The starting design is an 88-residue helical minibinder against a head-tail adaptor from Hyphomicrobiales.

Target sequence: MTRPMTRPVTRPGRLSQRMVWERPVTAPDGLGGETTTYLPIGHVWADLRPGTARDVALGEGRVGEVTHEIFVRREVGLAAGDRLRLGARVFLCVICHDPDASGRFTRAEAVEEV

Starting binder sequence: GGGEKMTAKEAIALGAEVFKELLENEGKVSPEIAKRALARIREIARKNPEAFKLIMRVYTEASEKPFAEMSEEAREIVREMLRLLKQQ

This is the structural model for those sequences.
């Protein structure tokens, strides 16, 4: 009898990239609209990975071009609309969710800004 | 215009308080710290949008660069923030 192996989508030891967590702040732009800038809140440890083929397929025409997936600990409170930075590389988190039954992590589907 | 306005100096002082709080809590980043910082930054954004843009540029540069590599404009604002924090 063979049972499927259940593997965690990430683990604490894979959270190896030190990224800057940023949250959006909106302000009036003087033209009747708003502009968004980002407050750097602090550093977080992340598992930064290229996006999967499924992420690319789901991104067609609607979600934008998801390029990466990023995992952080749930306690961070990472949310859609936040950014993560790695040096000059900037990642906009477009969807955030719990990737597994553990409740220990947040998975972000992210678009790298060029 | 009338209403609630904030001078550049007042905005820099509030920005300095936010900067200090974030530095004091580095390594313990949390949604609660983010909420407090955002409330103050939103007040600056509403009351002095020009100062807000300069302060946010400072925060961004400071998060990515050592002081010596920051723009001269950003460095001058950091010096003023530090001066204001010492005048408690």

All structures and binding changes here are computed predictions, not experimental observations.

The binder lays helices 2 and 3 across the target's strands. Along helix 2, binder Ala34, Leu38, Ile41 and Ala45 cover target Trp21, Arg23, Val25, Ala27, Leu39 and Ile41, while binder Pro31 meets target Val76. On helix 3, Phe52, Met56, Tyr59 and Ser63 follow the target strand from Thr37 to Pro40. Binder Leu22, in helix 1, rests on target Ile41. In the following loop, Glu26 forms a salt bridge with target Arg18 and a hydrogen bond to target His43.

## Mutant 1

Ser30Trp, Met56Leu and Glu64Tyr, applied to this binder, yield a much looser predicted binder. No reliable pose emerges, so the new contacts are unknown. Binder Ser30 and Glu64 only graze the target, whereas Met56 lies against target Tyr38 and Leu39. Branched leucine may fit there less well than flexible methionine, or the new aromatics may crowd the rim.

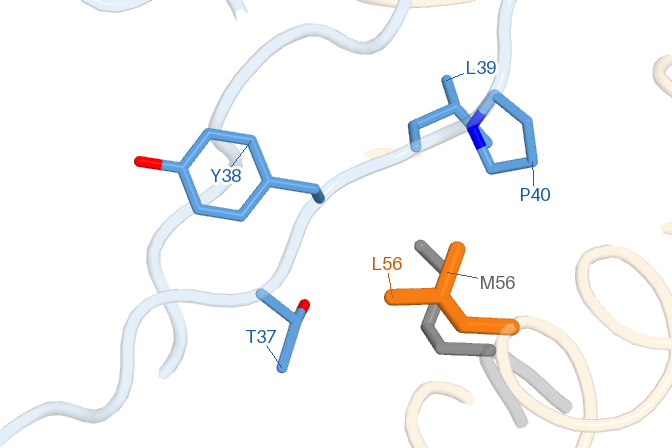
Met56Leu beside target Tyr38 and Leu39, with the old side chain gray, the new one orange and target residues blue. Dashes in these pictures mark polar contacts in a single prediction; the description keeps to bonds found in a majority of the models.

## Mutant 2

For the Arg42Glu, Phe52Leu and Met56Gln variant, predicted binding deteriorates sharply. The binder cannot be placed with confidence. Its original Phe52 covers target Val25, Ala27 and Thr37, so shrinking that residue while making position 56 polar plausibly erodes the hydrophobic face of helix 3.

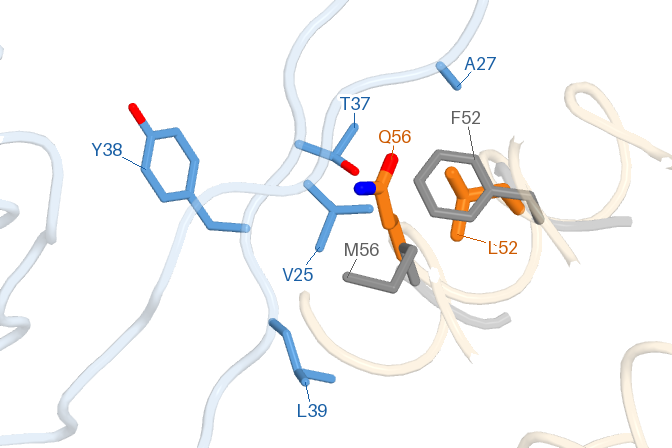
Met56Gln and Phe52Leu, overlaid on the earlier pose, near target Val25, Thr37 and Leu39.

## Mutant 3

Against the running best, still the starting design, Ile12Leu with Val29Ile and Arg42Glu likely wins on predicted binding. The larger Ile29 keeps the binder's loop on target Trp21 and touches target Ile41 in place of Gly42. Binder Glu42 settles against target Val25, which arginine only brushed. Position 12 makes no lasting target contact. Elsewhere, binder Glu26 gains a hydrogen bond to the target His43 backbone, and Pro31 eases off target Val76. Closer packing at either interface edit may help. All three edits carry forward.

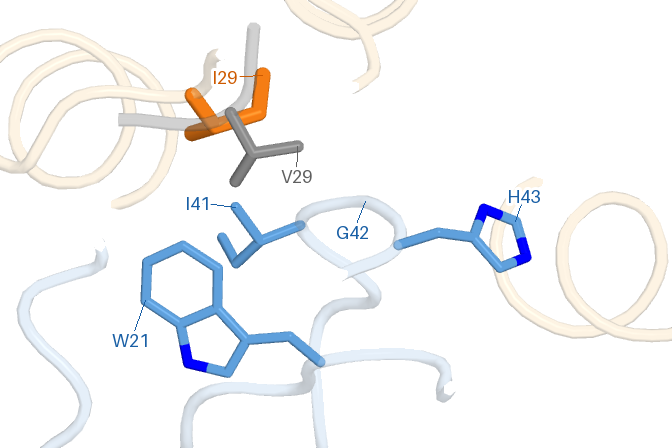
Val29Ile near target Trp21, Ile41 and Gly42.

## Mutant 4

Leu22Trp, Glu26Asn and Pro31Tyr together are predicted to impair binding severely. There is no dependable pose. Asparagine is shorter than glutamate and uncharged, so it cannot keep the salt bridge to target Arg18 and may fall short of target His43. Tryptophan may also be too bulky for leucine's place on target Ile41.

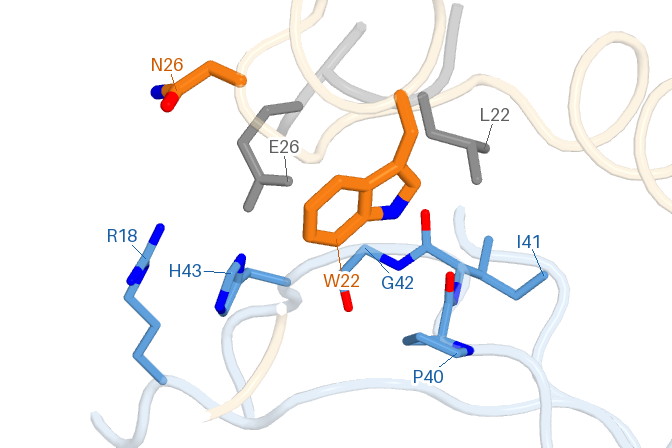
Glu26Asn and Leu22Trp near target Arg18, Ile41 and His43.

## Mutant 5

The Leu22Tyr, Arg46Lys and Ser63Phe variant is modelled as a far weaker binder than the running best. Its placement is uncertain. Binder Arg46 is peripheral and lysine keeps its charge, so the likelier causes are the rings replacing Leu22, against target Ile41, and Ser63, against target Val20 and Pro40.

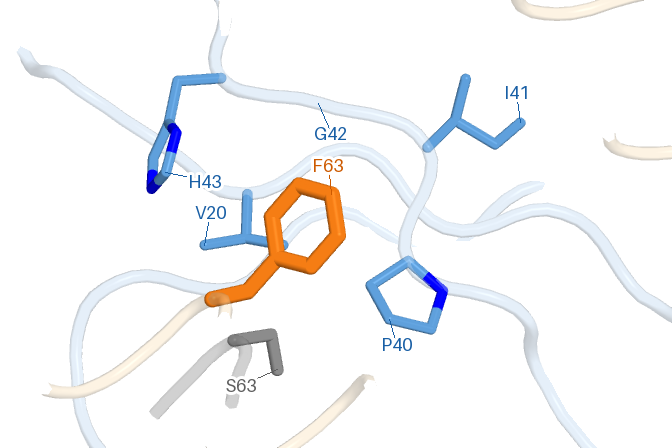
Ser63Phe near target Val20, Pro40 and His43.

## Mutant 6

Leu38Val, Ala45Leu and Arg57Lys, applied to the running best, yield a tighter predicted binder. On helix 2, the smaller Val38 keeps target Arg23 but gives up Val25 and Leu39, while the larger Leu45 reaches target Thr26 as well as Ala27. Position 57 has no steady partner on the target. Binder Ala34 gains contact with target Trp21, and Phe52 loses target Ala27. Redistributing bulk may seat the helix better along the strand. All three edits carry forward.

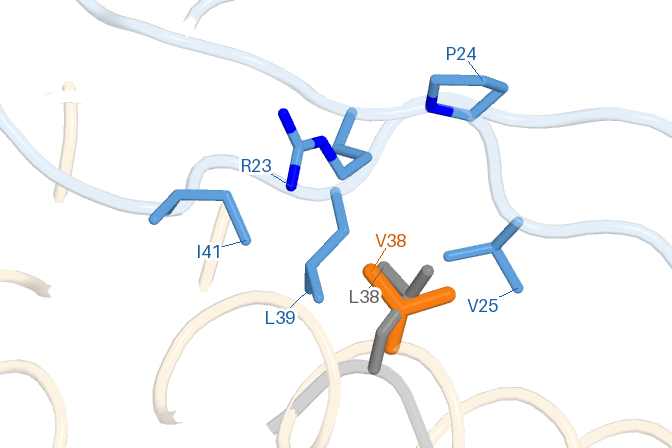
Leu38Val near target Arg23, Val25 and Leu39.

## Mutant 7

For the Ile33Ala, Met56Leu and Ser63Gly variant, binding is expected to deteriorate greatly. No convincing complex results. In the running best, Met56 touches target Leu39, and Ser63 sits on target Val20 and Pro40 with a backbone hydrogen bond to His43. Glycine removes that side chain and may loosen helix 3. Binder Ile33 has no regular target contact, though trimming it could affect the fold.

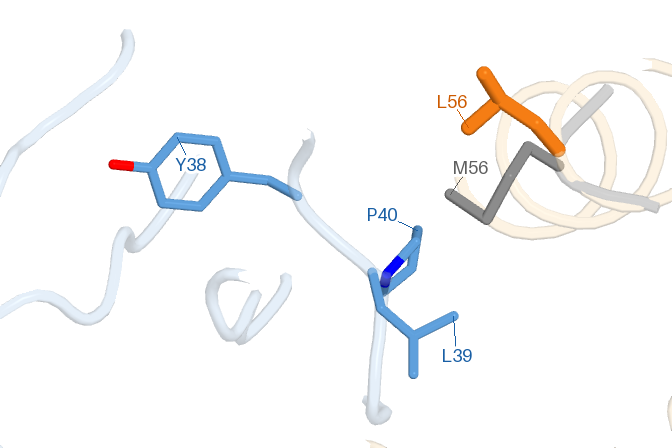
Met56Leu, overlaid on the earlier pose, near target Tyr38, Leu39 and Pro40.

## Mutant 8

Against the running best, Ala13Leu with Tyr59Phe likely wins on computed binding. The contacts do not explain the gain: either ring at binder position 59 lies on target Leu39 and Pro40, and position 13 stays out of the interface. Dropping the hydroxyl may suit this nonpolar patch, or Leu13 may improve the binder's own packing. Both edits carry forward.

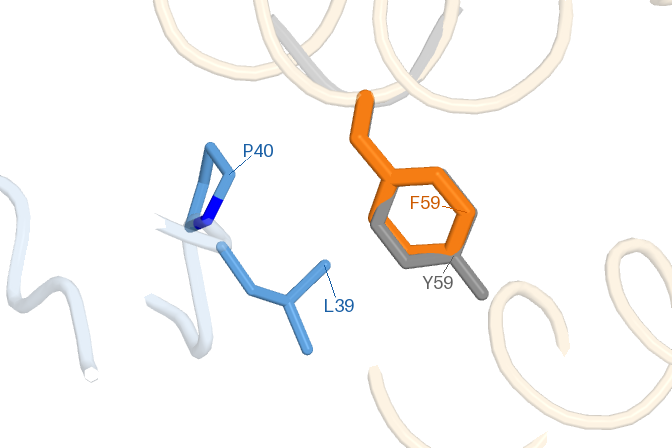
Tyr59Phe beside target Leu39 and Pro40.

## Mutant 9

Ile41Met, Leu45Ala and Leu85Ala probably make no real difference to predicted binding. Binder Met41 covers target Val25 and Leu39 as isoleucine does, Ala45 still touches target Ala27, and position 85 lies outside the interface. Binder Ala34, Val38 and Phe52 pick up target Ile41, Val25 and Ala27, respectively, without a net benefit. A large side chain at 45 appears dispensable in this combination. The running best stays.

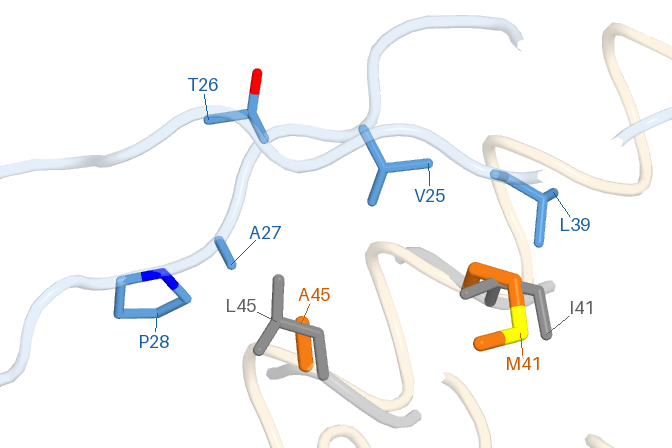
Leu45Ala and Ile41Met near target Val25, Ala27 and Leu39.

## Mutant 10

The Ala34Met, Val38Lys and Met56Leu variant is a much weaker predicted binder than the running best. Binder Met34 spreads from target Trp21 onto Arg23 and Ile41, and Lys38 trades packing against target Arg23 for a hydrogen bond to the Pro24 backbone. However, binder residue 56 shifts from target Leu39 to Thr37, and Ile29 loses target Ile41. The new contacts may not repay that lost hydrophobic packing, and lysine near target Arg23 could add charge repulsion.

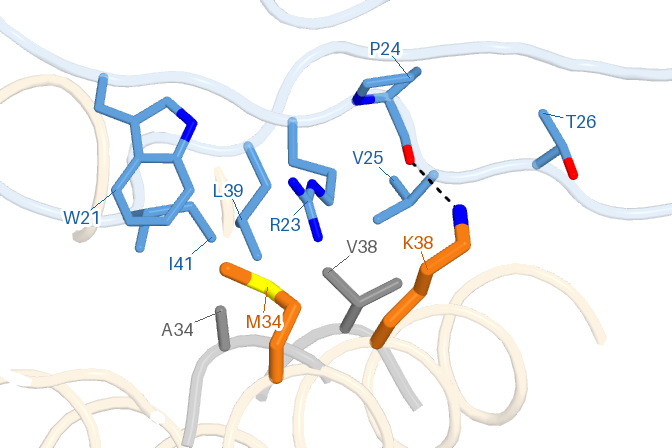
Val38Lys and Ala34Met near target Trp21, Arg23 and Pro24.

## Mutant 11

Pro31Ile, Glu42Arg and Phe52Asp yield a far looser binder in the prediction. No trustworthy pose remains. In the running best, Glu42 rests on target Val25 and hydrogen-bonds to the Thr26 backbone, an acceptor role that arginine's side chain cannot fill. Aspartate at binder position 52 also puts a charge where a ring covered target Thr37.

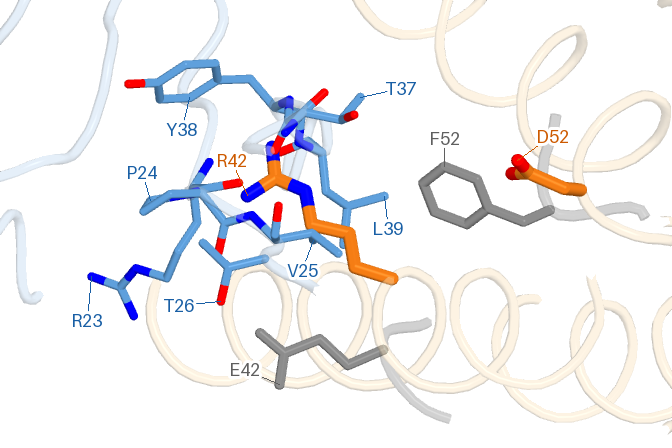
Glu42Arg and Phe52Asp, overlaid on the earlier pose, near target Val25, Thr26 and Thr37.

## Mutant 12

For the Ile29Val, Val38Leu and Phe59Tyr variant, modelled binding deteriorates steeply. Each edit restores a starting residue. Binder Val29 loses target Trp21, Leu38 regains target Leu39, and Tyr59 keeps the same partners. Binder Glu42 loses both target Val25 and its bond to Thr26, although Glu26 recovers a salt bridge with target Arg18 and Ala34 gains target Ile41. The losses seem to matter more, perhaps because the longer Leu38 shifts helix 2.

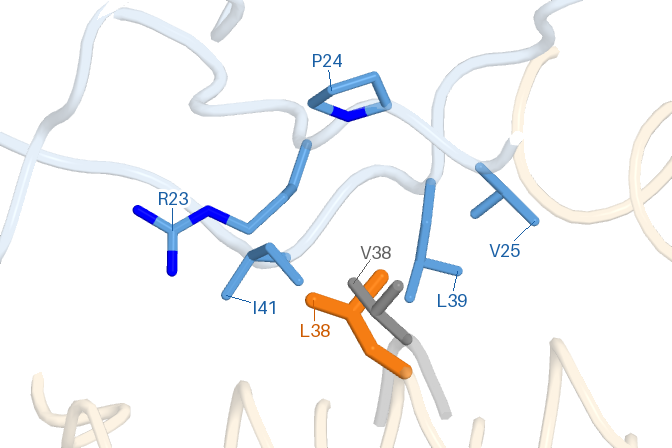
Val38Leu near target Arg23, Val25 and Leu39.

## Mutant 13

Against the running best, Leu22Val with Ala37Met and Phe52Tyr likely loses heavily on predicted binding. The shorter binder Val22 scarcely reaches target Ile41, and Glu26 loses its bond to the target His43 backbone. Binder Met37 now touches target Ile41 and Tyr52 adds a hydrogen bond to target Thr37, but these apparently do not compensate and may carry costs of their own.

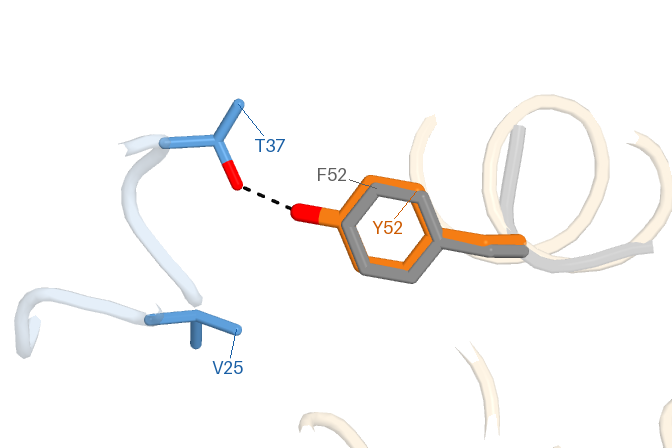
Phe52Tyr near target Val25 and Thr37.

## Mutant 14

Gly27Leu, Glu42Asp and Phe52Tyr are expected to impair binding badly. The pose is too uncertain to read. Aspartate keeps the charge of binder Glu42 but may be too short to reach the target Thr26 backbone. Binder Gly27 makes no steady target contact, yet its flexibility may shape the loop, and Tyr52 again brings a hydroxyl to the position facing target Thr37.

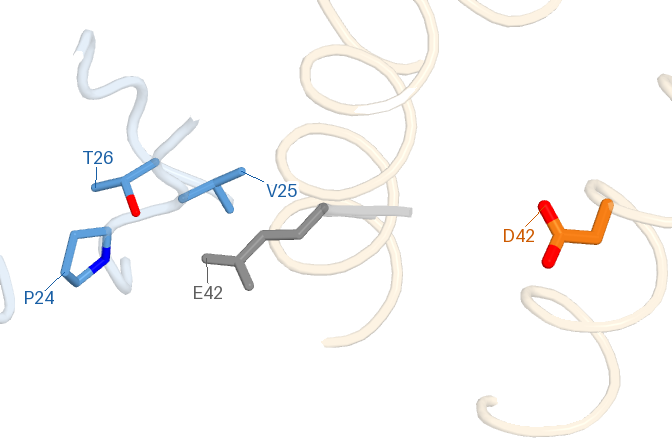
Glu42Asp, overlaid on the earlier pose, near target Pro24, Val25 and Thr26.

## Mutant 15

The Ala37Tyr, Ile41Tyr and Phe52Val variant is computed to be a far weaker binder than the running best. It finds no clear placement. Binder Ala37 skims target Leu39 and binder Ile41 fits against target Val25 and Leu39, so two tyrosines may overfill this space. Valine at 52 may meanwhile leave target Thr37 uncovered.

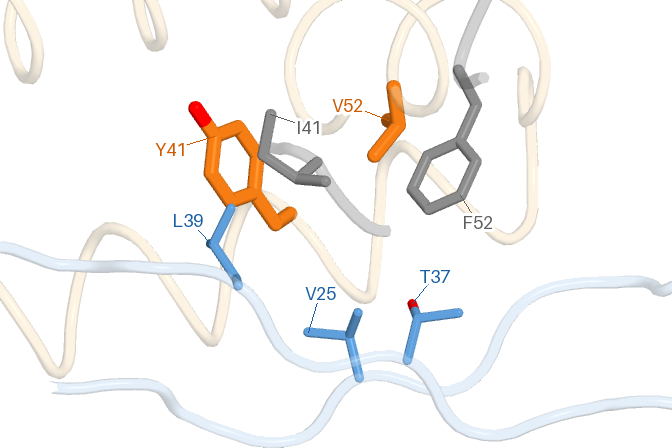
Ile41Tyr and Phe52Val near target Val25, Thr37 and Leu39.

## Mutant 16

Phe59Val and Ser63Phe, applied to the running best, yield a looser predicted binder. Binder Val59 keeps target Pro40 but loses Leu39, which binder Phe19 now touches. Phe63 spreads over target Val20 and Pro40 through His43, but the backbone hydrogen bond to His43 disappears. Broader coverage apparently does not replace that bond and the ring at 59.

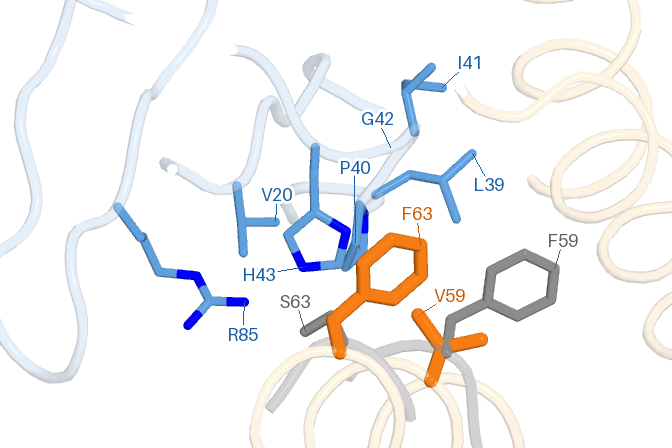
Ser63Phe and Phe59Val near target Val20, Leu39, Pro40 and His43.

## The final design and what the target favors

The overall best is mutant 8, carrying Ile12Leu, Ala13Leu, Val29Ile, Leu38Val, Arg42Glu, Ala45Leu, Arg57Lys and Tyr59Phe. It has a confidently modelled interface and is predicted to bind far better than the start.

Final binder sequence: GGGEKMTAKEALLLGAEVFKELLENEGKISPEIAKRAVARIEEILRKNPEAFKLIMKVFTEASEKPFAEMSEEAREIVREMLRLLKQQ

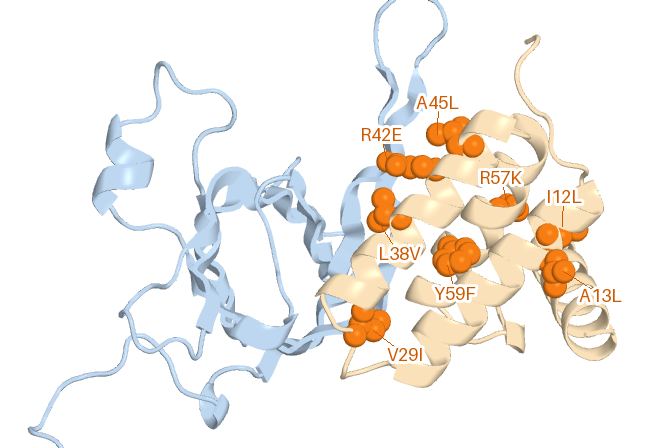
The final complex, with the target pale blue, the binder pale orange and side chains that differ from the start as orange spheres.

Every mutant combines edits, so preferences at single positions are inferences. The predictions favor a closely fitted hydrophobic face over the target's strands. Binder Leu22, Ile29 and a small Ala34 cover the patch formed by target Trp21 and Ile41. On helix 2, compact Val38 meets target Arg23, and isoleucine or methionine at 41 covers target Val25 and Leu39, while leucine or alanine at 45 meets target Ala27. On helix 3, Phe52, Met56 and Phe59 cover target Thr37, Leu39 and Pro40.

Around this face, the predictions favor binder Glu26 and Ser63 hydrogen-bonding to target His43, and a full-length glutamate at 42 reaching the target Thr26 backbone. They disfavor every tested combination that replaces binder Leu22, Phe52, Met56 or Ser63, as well as those that put new aromatic rings at small or aliphatic interface positions. Extra contacts are best avoided when they come at the expense of this packing or these hydrogen bonds.